# Charge and grease on a helical face: an Fv against a putative HsdR-family protein

The target is a putative HsdR-family Type I site-specific deoxyribonuclease from Bacillaceae, possibly only one domain of it. Type I restriction enzymes cut foreign DNA. The binder is an antibody Fv, a paired VH and VL.

The chemical problem is a mixed surface. Helices present acidic and basic side chains close together, with small greasy patches between them, and a neighbouring loop adds exposed backbone. A binder must match charges of both signs, cover the greasy patches and satisfy the backbone, all in one pose. Every structure and every binding effect described here was computed, not measured.

Target sequence: MIPNRLQYPFYQLFQQLLPDEEHKDAIDALTHLVTDIIAEESLAIDWVNKEDVKREMRKKIKKQLRASIIPKDQLESVTQQIMSLAMVHYKR

Starting Fv: VH: QVQLVQSGAEVKKPGASVKVSCKASGYTSTRYIIHWVRQAPGQGLEWMGEIRASNGDTNYNEKFKSRVTMTRDTSTSTVYMELSSLRSEDTAVYYCARFLGGLGHDLWGQGTTVTVSS VL: DIQMTQSPSSLSASVGDRVTITCRASQGIDFYLAWYQQKPGKAPKLLIYSTDRLQTGVPSRFSGSGSGTDFTFTISSLQPEDIATYYCQQRDDYPLTFGQGTKLEIK

In silico complex, binder last:
């Protein structure tokens, strides 16, 4: 559906990572958390080609995931997957 | 029904230790973080630290770091908070709360009253 | 440590009134702020997370706004069951810190 198109890929990522029904509210919250960071940081024009913007976005996402229920040994992989989705779906 | 059930009230003398338990029921996963928050009589809320249920990793508020130990027992789905060298100002209600990152503390135990008096 | 200062410390309002509570952080915390309700003798209850997102089952009369250092919690039409103490709480950096609380009473 068009209303959630930007969030849906991130929602799917978190569903795969946290498949248990008891994590449904956590998946929603993590999806909002990540997409809020991306929406704010992607305001720079042509940000996908700007290393300083990408570095700051990655740093903010990783900081928040580190405090979350995402396993520590998956932080780098999950952060990279989120960055890849951001560059595809939030390209300006 | 998912809930956190804490051990009962404690009365202690200064210099003693207290160990409060927090049992999770209704969970099928160990992917959660338990935070400990205390509230002195008539006062606000104070974060003491956290323990990650999946691996036992801890992060303590520096104010308590020399006196607090948080542990877990995965076989009983229980976490523990132990506070040593008790003082009268440690008199408080101690809460455990589930922290789901991005969401906050969405589930709280009923609280455990610890009274420190001579 | 990030200090969270709530205002006012207490207030009294009538049923149906619009109630506003503010929370100020001693440094920028982006959007990483939650609001909790605590009734006497009970554990806190999460109402709002990430500044403006309502927790499941929370009535729509509750709302939040703000960013950076200045945040607002609003009850659009006060109900009798809203008598409680309200706390803001930041989770941008360790240690997690709460505001001192705002006690809300009905006139």
């Amino acid at each position: 559906m068009i209303p959630n198109r930007l969030q849906y890929p991130f929602y799917q990522l978190f569903q795969q990572l946290l498949p248990d029904e008891e994590h449904k509210d956590a998946i929603d919250a993590l999806t909002h958390l990540v997409t809020d960071i991306i929406a704010e940081e992607s305001l720079a024009i042509d940000w996908v080609n700007k290393e300083d913007v990408k570095r700051e976005m990655r740093k903010k996402i990783k900081k928040q995931l580190r405090a979350s229920i995402i396993p520590k040994d998956q932080l780098e992989s999950v952060t990279q997957q989120i960055m890849s989705l951001a560059m595809v779906h939030y390209k300006r | 029904q998912v809930q956190l059930v804490q051990s009962g009230a404690e009365v202690k003398k200064p210099g003693a230790s207290v160990k409060v338990s927090c049992k999770a029921s209704g969970y099928t996963s160990t992917r959660y973080i338990i935070h400990w928050v205390r509230q002195a009589p008539g006062q606000g809320l104070e974060w003491m630290g956290e323990i990650r249920a999946s691996n036992g990793d801890t992060n303590y508020n520096e104010k308590f770091k020399s006196r607090v130990t948080m542990t877990r027992d995965t076989s009983t789905s229980t976490v523990y908070m132990e506070l040593s060298s008790l003082r009268s100002e440690d008199t408080a209600v101690y809460y455990c709360a589930r922290f789901l990152g991005g969401l906050g503390h969405d589930l709280w135990g009923q609280g455990t009253t610890v009274t420190v008096s001579s | 440590d990030i200090q969270m200062t709530q205002s006012p410390s207490s207030l009294s309002a009538s049923v149906g009134d619009r109630v506003t509570i503010t929370c100020r952080a001693s440094q920028g915390i982006d959007f990483y702020l939650a609001w909790y309700q605590q009734k006497p003798g009970k554990a806190p209850k999460l109402l709002i997370y990430s500044t403006d997102r309502l927790q499941t089952g929370v009535p729509s009369r509750f709302s939040g706004s703000g960013s950076g250092t200045d945040f607002t919690f609003t009850i659009s039409s006060l109900q009798p069951e809203d008598i409680a103490t309200y706390y803001c709480q930041q989770r941008d950096d360790y240690p997690l810190t709460f505001g001192q609380g705002t006690k809300l009473e009905i006139k």

Residues are numbered sequentially along each chain, not by an antibody scheme. Each substitution was made on the incumbent, the best design so far, which at first is the starting Fv.

## Step 1: VH Gly101→Trp

Gly101 sits in CDR-H3, where it made only slight contact with the target's Leu30, Ala67, Ser68 and Ile69. Tryptophan puts a large aromatic side chain where there was none.

Predicted affinity was much lower, and the incumbent stayed. The model no longer settled on a trustworthy placement, so no new contacts can be read. A likely reason is bulk: a tight spot may have no room for an indole.

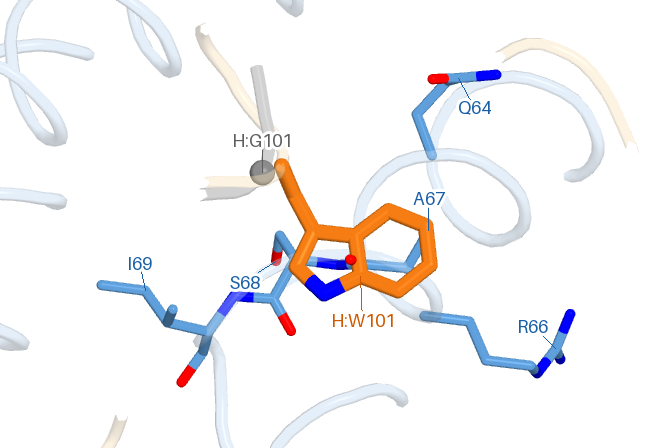
VH Gly101→Trp laid onto the earlier design's pose, with the old side chain gray, the new one orange and the target's Gln64, Arg66, Ala67, Ser68 and Ile69 blue. The close-ups each come from a single predicted structure, whose polar contacts are dashed; some don't hold up in repeat predictions, and the text doesn't count them.

## Step 2: VL Tyr32→Arg

In CDR-L1, Tyr32 packed against the target's Leu33 and Gln64. Arginine is also long, but it is charged and not aromatic.

This substitution was predicted to destabilize the complex strongly, so the incumbent was kept. Again the modelled pose was too uncertain to yield contacts. Arginine probably makes a poor replacement for an aromatic ring against Leu33.

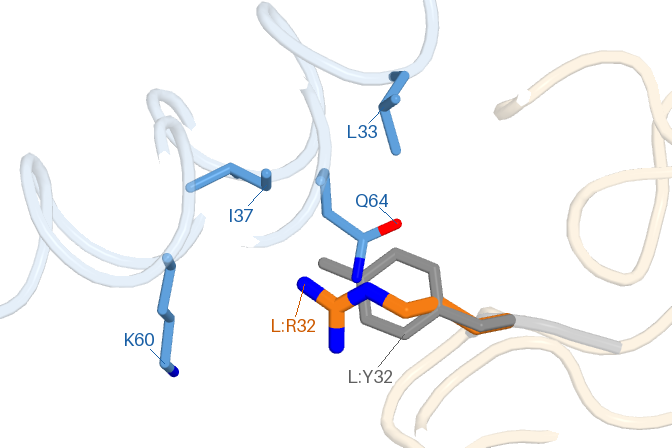
VL Tyr32→Arg laid onto the earlier design's pose, with the target's Leu33, Ile37, Lys60 and Gln64.

## Step 3: VH Asp57→Gln

Asp57, in CDR-H2, formed a salt bridge with the target's Lys72. Glutamine is polar but neutral.

The incumbent survived this step too, as the variant's predicted affinity fell by a large margin. No reliable placement emerged. The simplest inference is that an uncharged side chain cannot replace the salt bridge to Lys72.

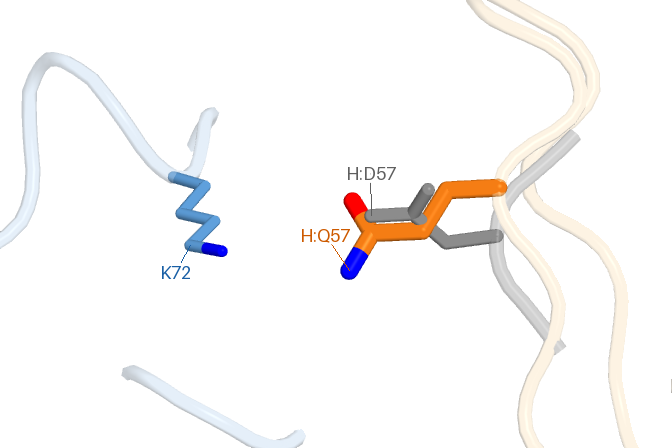
VH Asp57→Gln, with the target's Lys72.

## Step 4: VL Tyr94→Lys

Tyr94 lies in CDR-L3 and only grazed the target's Ala67. Lysine exchanges its ring for a flexible, positively charged chain.

Predicted affinity was lower, though not drastically, and the design was not carried forward. Lys94 held no lasting contact with the target. Losing an aromatic surface beside Ala67 may have contributed, but so light a contact explains little.

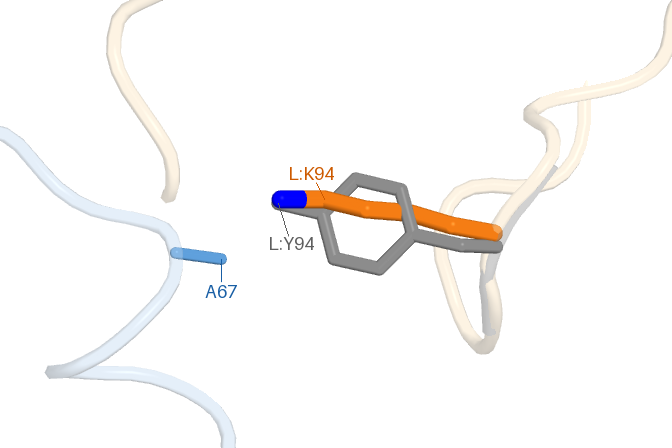
VL Tyr94→Lys, with the target's Ala67.

## Step 5: VL Arg91→Leu

Also in CDR-L3, Arg91 hydrogen-bonded to the target's Gln64. Leucine cannot make that bond and carries no charge.

The substitution was predicted to stabilize the complex, and it became the new incumbent. Leu91 itself made no steady contact. Elsewhere, VH Ser29 gained a hydrogen bond to the target's Glu22 and VH Arg98 a salt bridge to its Asp25, while VH Arg31 lost its bond to the backbone of Leu17 and VL Tyr49 its packing on Ala29. Removing a positive charge near the target's Lys63 may have helped.

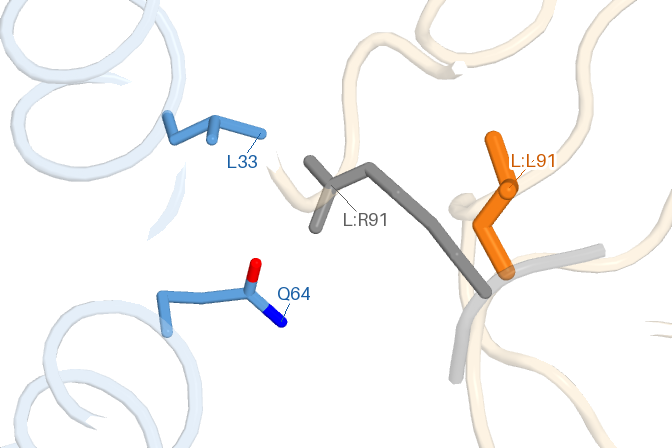
VL Arg91→Leu, with the target's Leu33 and Gln64.

## Step 6: VH Arg31→Lys

In the new incumbent, Arg31 of CDR-H1 packed against the target's Leu18, His23, Ile69 and Pro71. Lysine keeps the positive charge but has a slimmer end.

Predicted affinity was higher again, and Lys31 was carried forward. It packed on His23 and Ile69 only. Fewer contacts do not explain a gain; at most, they suggest that arginine's extra reach was not needed.

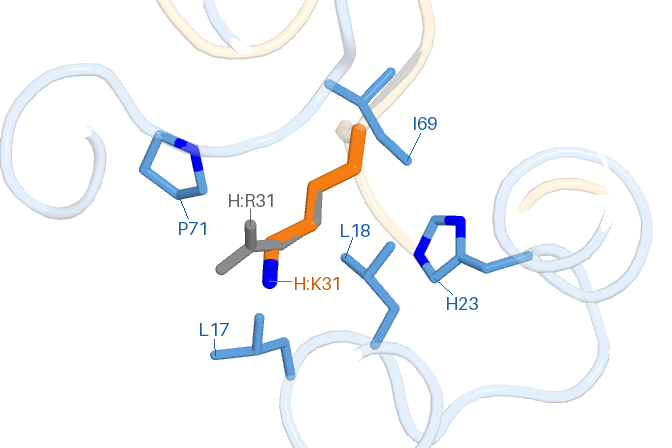
VH Arg31→Lys, with the target's Leu17, Leu18, His23, Ile69 and Pro71.

## Step 7: VH Arg52→Lys

The side chain of Arg52, in CDR-H2, hydrogen-bonded to the backbone of the target's Arg66 and Ser68. Here, too, lysine preserves the charge.

This time the exchange was predicted to destabilize the complex, and the incumbent remained. Lys52 kept the bond to the backbone of Arg66 but not the one to Ser68. Lysine has fewer hydrogen-bonding groups than arginine, which plausibly accounts for the loss.

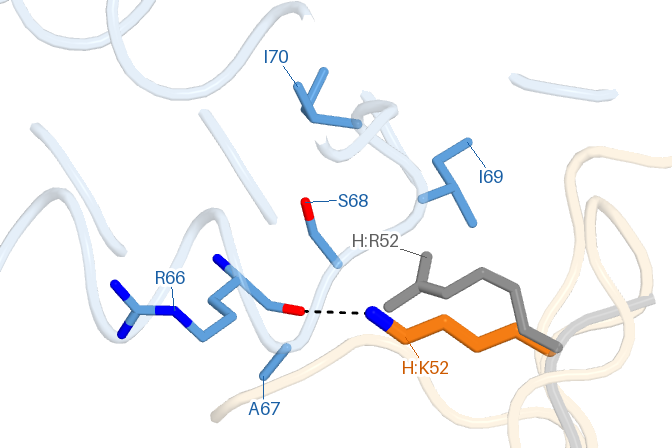
VH Arg52→Lys, with the target's Arg66, Ala67, Ser68, Ile69 and Ile70.

## Step 8: VH Leu103→Lys

Leu103, in CDR-H3, packed on the target's Ala29 and Leu33. Lysine places a charge at the end of a longer chain.

Predicted affinity rose by a large margin, making this the new incumbent. Lys103 still packed on Ala29 but no longer on Leu33, and VH Ser29 lost a hydrogen bond to the target's His23. These contacts do not account for the size of the gain. They show only that the lysine could keep some greasy contact.

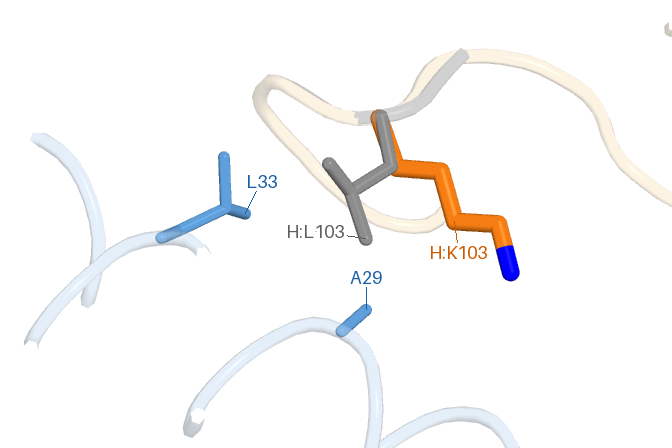
VH Leu103→Lys, with the target's Ala29 and Leu33.

## Step 9: VH Arg98→Asn

At the start of CDR-H3, Arg98 packed against the target's Asp25 and formed a salt bridge with it. Asparagine is shorter and neutral.

A large drop in predicted affinity followed, and the incumbent stayed. The pose shifted, and Asn98 made no steady contact. Also lost were VH Leu100's packing on Ala29, VH Gly102's backbone hydrogen bond to Gln64 and VL Asp30's salt bridge with Lys60. Loss of the charge pairing with Asp25 is the likely trigger.

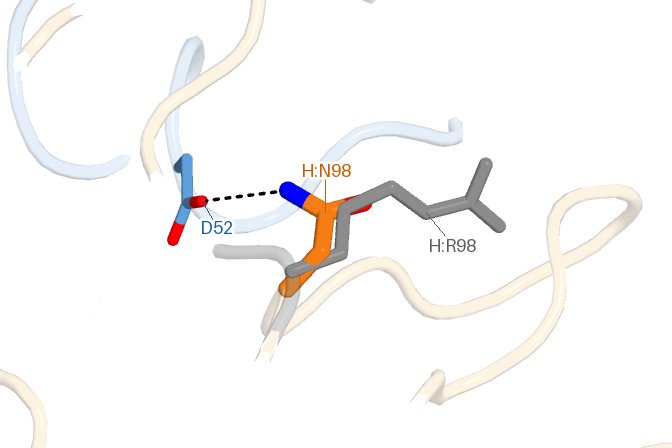
VH Arg98→Asn, with the old binder laid onto the new pose and the target's Asp52.

## Step 10: VH Ile33→Tyr

Ile33 of CDR-H1 packed on the target's Ser68 and Ile69. Tyrosine is larger, aromatic and carries a hydroxyl.

The variant was predicted to bind far more weakly and was dropped. Tyr33 did hydrogen-bond to the backbone of Arg66 and pack on Ala67, but the pose moved, and VH Thr28 and Ser29 lost their hydrogen bonds to Glu22. The ring was probably too large for the space isoleucine had filled.

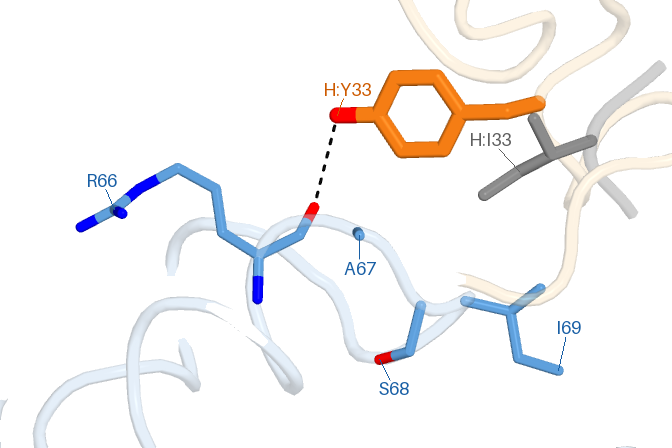
VH Ile33→Tyr, with the target's Arg66, Ala67, Ser68 and Ile69.

## Step 11: VH Asp106→Asn

Asp106, late in CDR-H3, sat near the target's Asp25, a pairing of like charges. Asparagine is almost the same size and removes the negative charge.

Predicted affinity was nevertheless much lower, leaving the incumbent in place. Asn106 had no steady contact with the target. Relief of repulsion would suggest the opposite result, so the contacts leave this one unexplained.

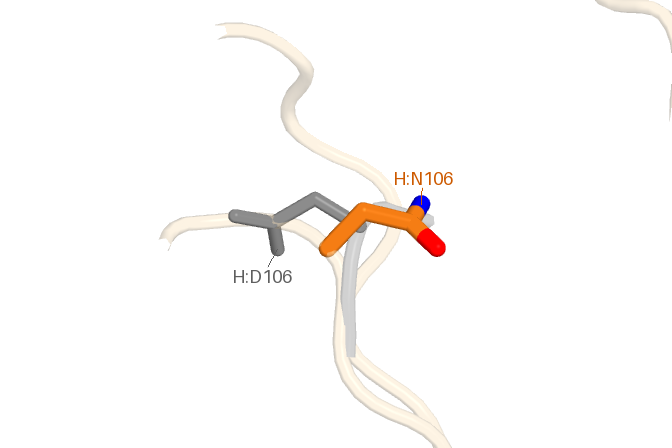
VH Asp106→Asn, with the old binder laid onto the new pose and no target residue close enough to be drawn.

## Step 12: VH Gly102→His

Gly102, in CDR-H3, gave a backbone hydrogen bond to the target's Gln64. Histidine adds a polar aromatic ring.

The complex was predicted to be less stable, and the incumbent held. His102 packed on Leu33, Lys63 and Gln64 and hydrogen-bonded to Gln64, which VL Tyr32 now did as well. In exchange, VH Ile33 lost its packing on Ser68 and VL Asp30 its salt bridge with Lys60. The added bulk may have cost more than its contacts returned.

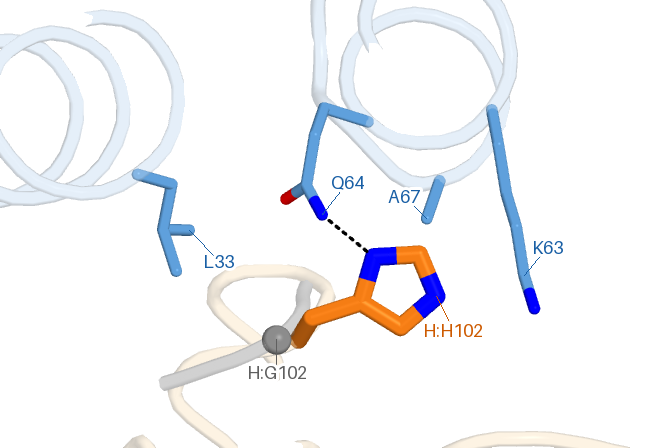
VH Gly102→His, with the target's Leu33, Lys63, Gln64 and Ala67.

## Step 13: VH Thr28→Ala

In CDR-H1, Thr28 hydrogen-bonded to the target's Glu22 through both its backbone and its side chain. Alanine can offer only the backbone.

Predicted affinity barely changed, and the incumbent was retained. The backbone bond persisted, although VL Asp30 lost its salt bridge with Lys60. The side-chain bond was apparently worth little on its own.

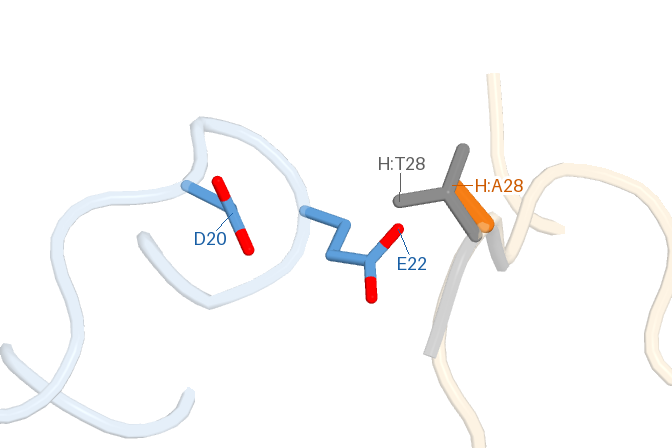
VH Thr28→Ala, with the target's Asp20 and Glu22.

## Step 14: VL Asp30→Glu

Asp30, in CDR-L1, formed a salt bridge with the target's Lys60. Glutamate has the same charge on a slightly longer chain.

The prediction was essentially level, so nothing was carried forward. Glu30 made the same salt bridge, consistent with its unchanged charge.

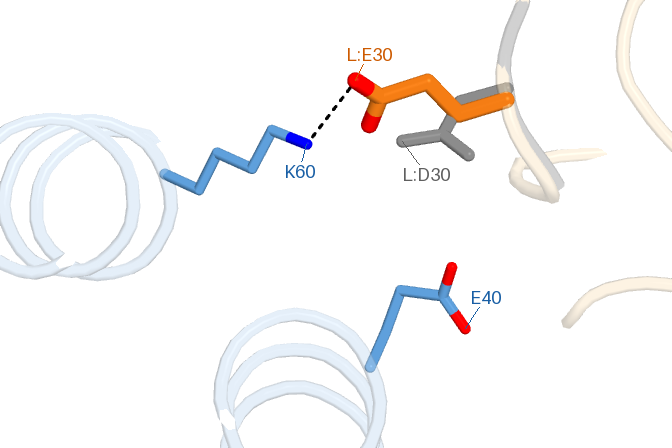
VL Asp30→Glu, with the target's Glu40 and Lys60.

## Step 15: VL Asp92→His

Asp92 of CDR-L3 met the target's Lys63 twice, through a backbone hydrogen bond and a salt bridge. Histidine gives up the acid.

No meaningful change in affinity was predicted, and the incumbent stood. The backbone bond remained, and the neighbouring VL Asp93 took over the salt bridge to Lys63, which may have offset the loss. VL Asp30's bridge to Lys60 disappeared.

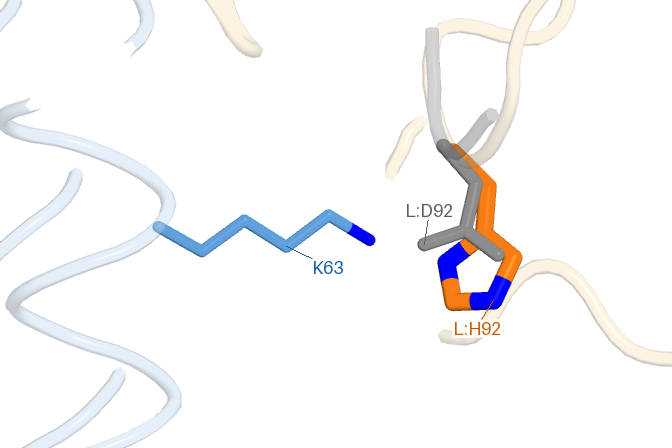
VL Asp92→His, with the target's Lys63.

## Step 16: VH Ile33→Ser

This step returned to Ile33, still packed on the target's Ser68 and Ile69. Serine is small and polar.

It was predicted to destabilize the complex severely and was not kept. No dependable pose was found. Serine offers little greasy surface to Ile69, the probable reason here, whereas tyrosine at this position was probably too big.

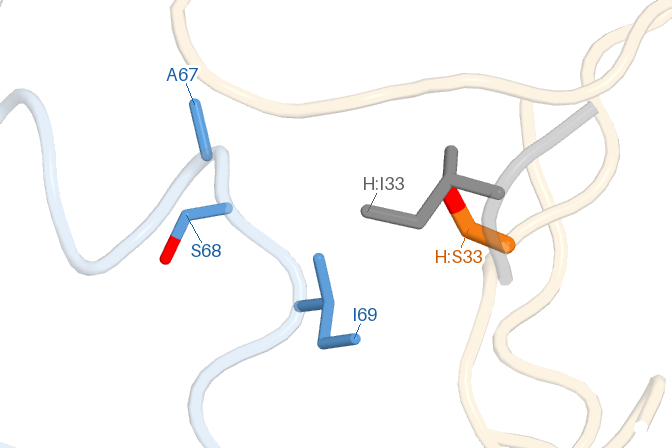
VH Ile33→Ser, with the target's Ala67, Ser68 and Ile69.

## Step 17: VL Arg53→Glu

Arg53, in CDR-L2, packed on the target's His32 and formed a salt bridge with its Asp36. Glutamate reverses the charge.

Predicted affinity was far lower, and the incumbent was unchanged. Glu53 now lay near Asp36 with the same sign of charge, so repulsion had probably replaced attraction.

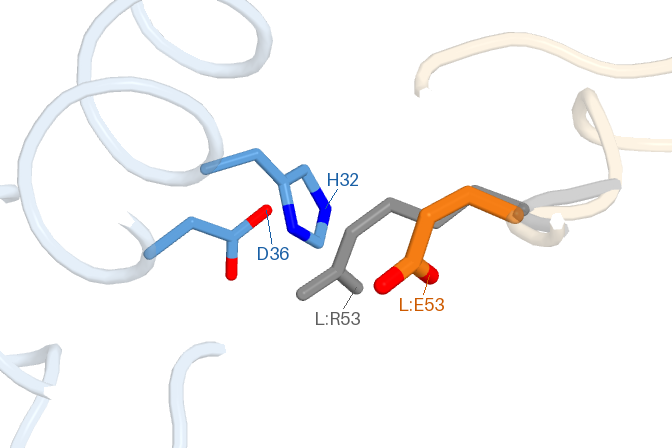
VL Arg53→Glu, with the target's His32 and Asp36.

## Step 18: VL Ser50→Ile

Ser50, in CDR-L2, made slight contact with the target's Leu33. Isoleucine is bulkier and greasy.

The predicted affinity was about the same, so the incumbent stayed. Ile50 did pack on Leu33, but VL Asp30 lost its salt bridge with Lys60. One change may have balanced the other.

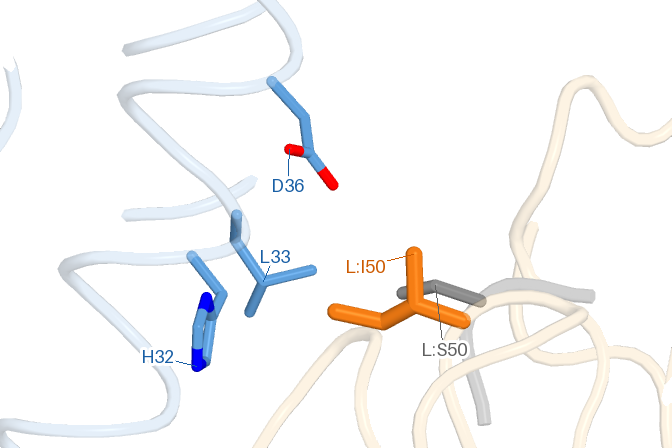
VL Ser50→Ile, with the target's His32, Leu33 and Asp36.

## The best design

The overall best was the incumbent from step 8, carrying VL Arg91→Leu and VH Arg31→Lys/Leu103→Lys. Its predicted affinity is far higher than the starting Fv's, and its modelled interface is confident.

Final Fv: VH: QVQLVQSGAEVKKPGASVKVSCKASGYTSTKYIIHWVRQAPGQGLEWMGEIRASNGDTNYNEKFKSRVTMTRDTSTSTVYMELSSLRSEDTAVYYCARFLGGKGHDLWGQGTTVTVSS VL: DIQMTQSPSSLSASVGDRVTITCRASQGIDFYLAWYQQKPGKAPKLLIYSTDRLQTGVPSRFSGSGSGTDFTFTISSLQPEDIATYYCQQLDDYPLTFGQGTKLEIK

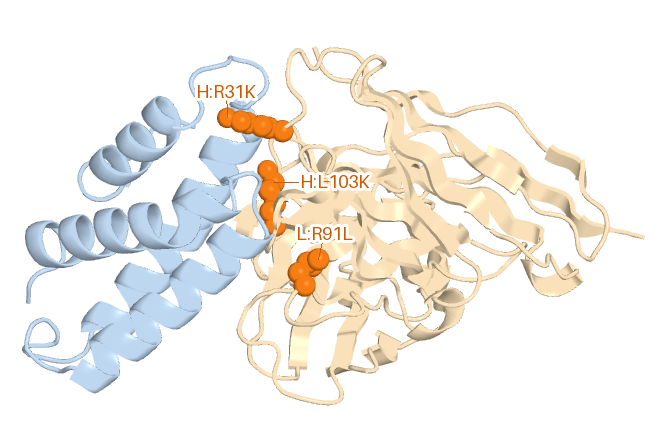
The whole final complex, with the target pale blue, the binder pale orange and the side chains that differ from the start shown as orange spheres.

## What this target wants from a binder

The predictions favor charge matching at a few key points. VH position 98 should be positive to meet the target's Asp25, and VL position 53 positive to meet its Asp36. VH position 57 should probably stay acidic; its partner in the starting pose was Lys72. VH Arg52 is best left as arginine, since even lysine was predicted to be weaker.

Size and greasiness matter at VH position 33, where isoleucine suits Ser68 and Ile69 better than either tyrosine or serine. An aromatic residue is favored at VL position 32 and, less strongly, at 94. In CDR-H3, glycine is favored at 101 and 102, where the bulky replacements tried were predicted to cost affinity.

Lysine is favored at VH positions 31 and 103, and leucine over arginine at VL 91, though the contacts explain these gains poorly. VH Asp106 is best kept, for reasons that remain unclear.

Other positions look forgiving. VH Thr28 and VL Asp30, Ser50 and Asp92 each accepted the one change tried with little predicted effect. Above all, the predictions warn against reversing or removing a paired charge that has no substitute nearby, and against counting contacts as a proxy for affinity.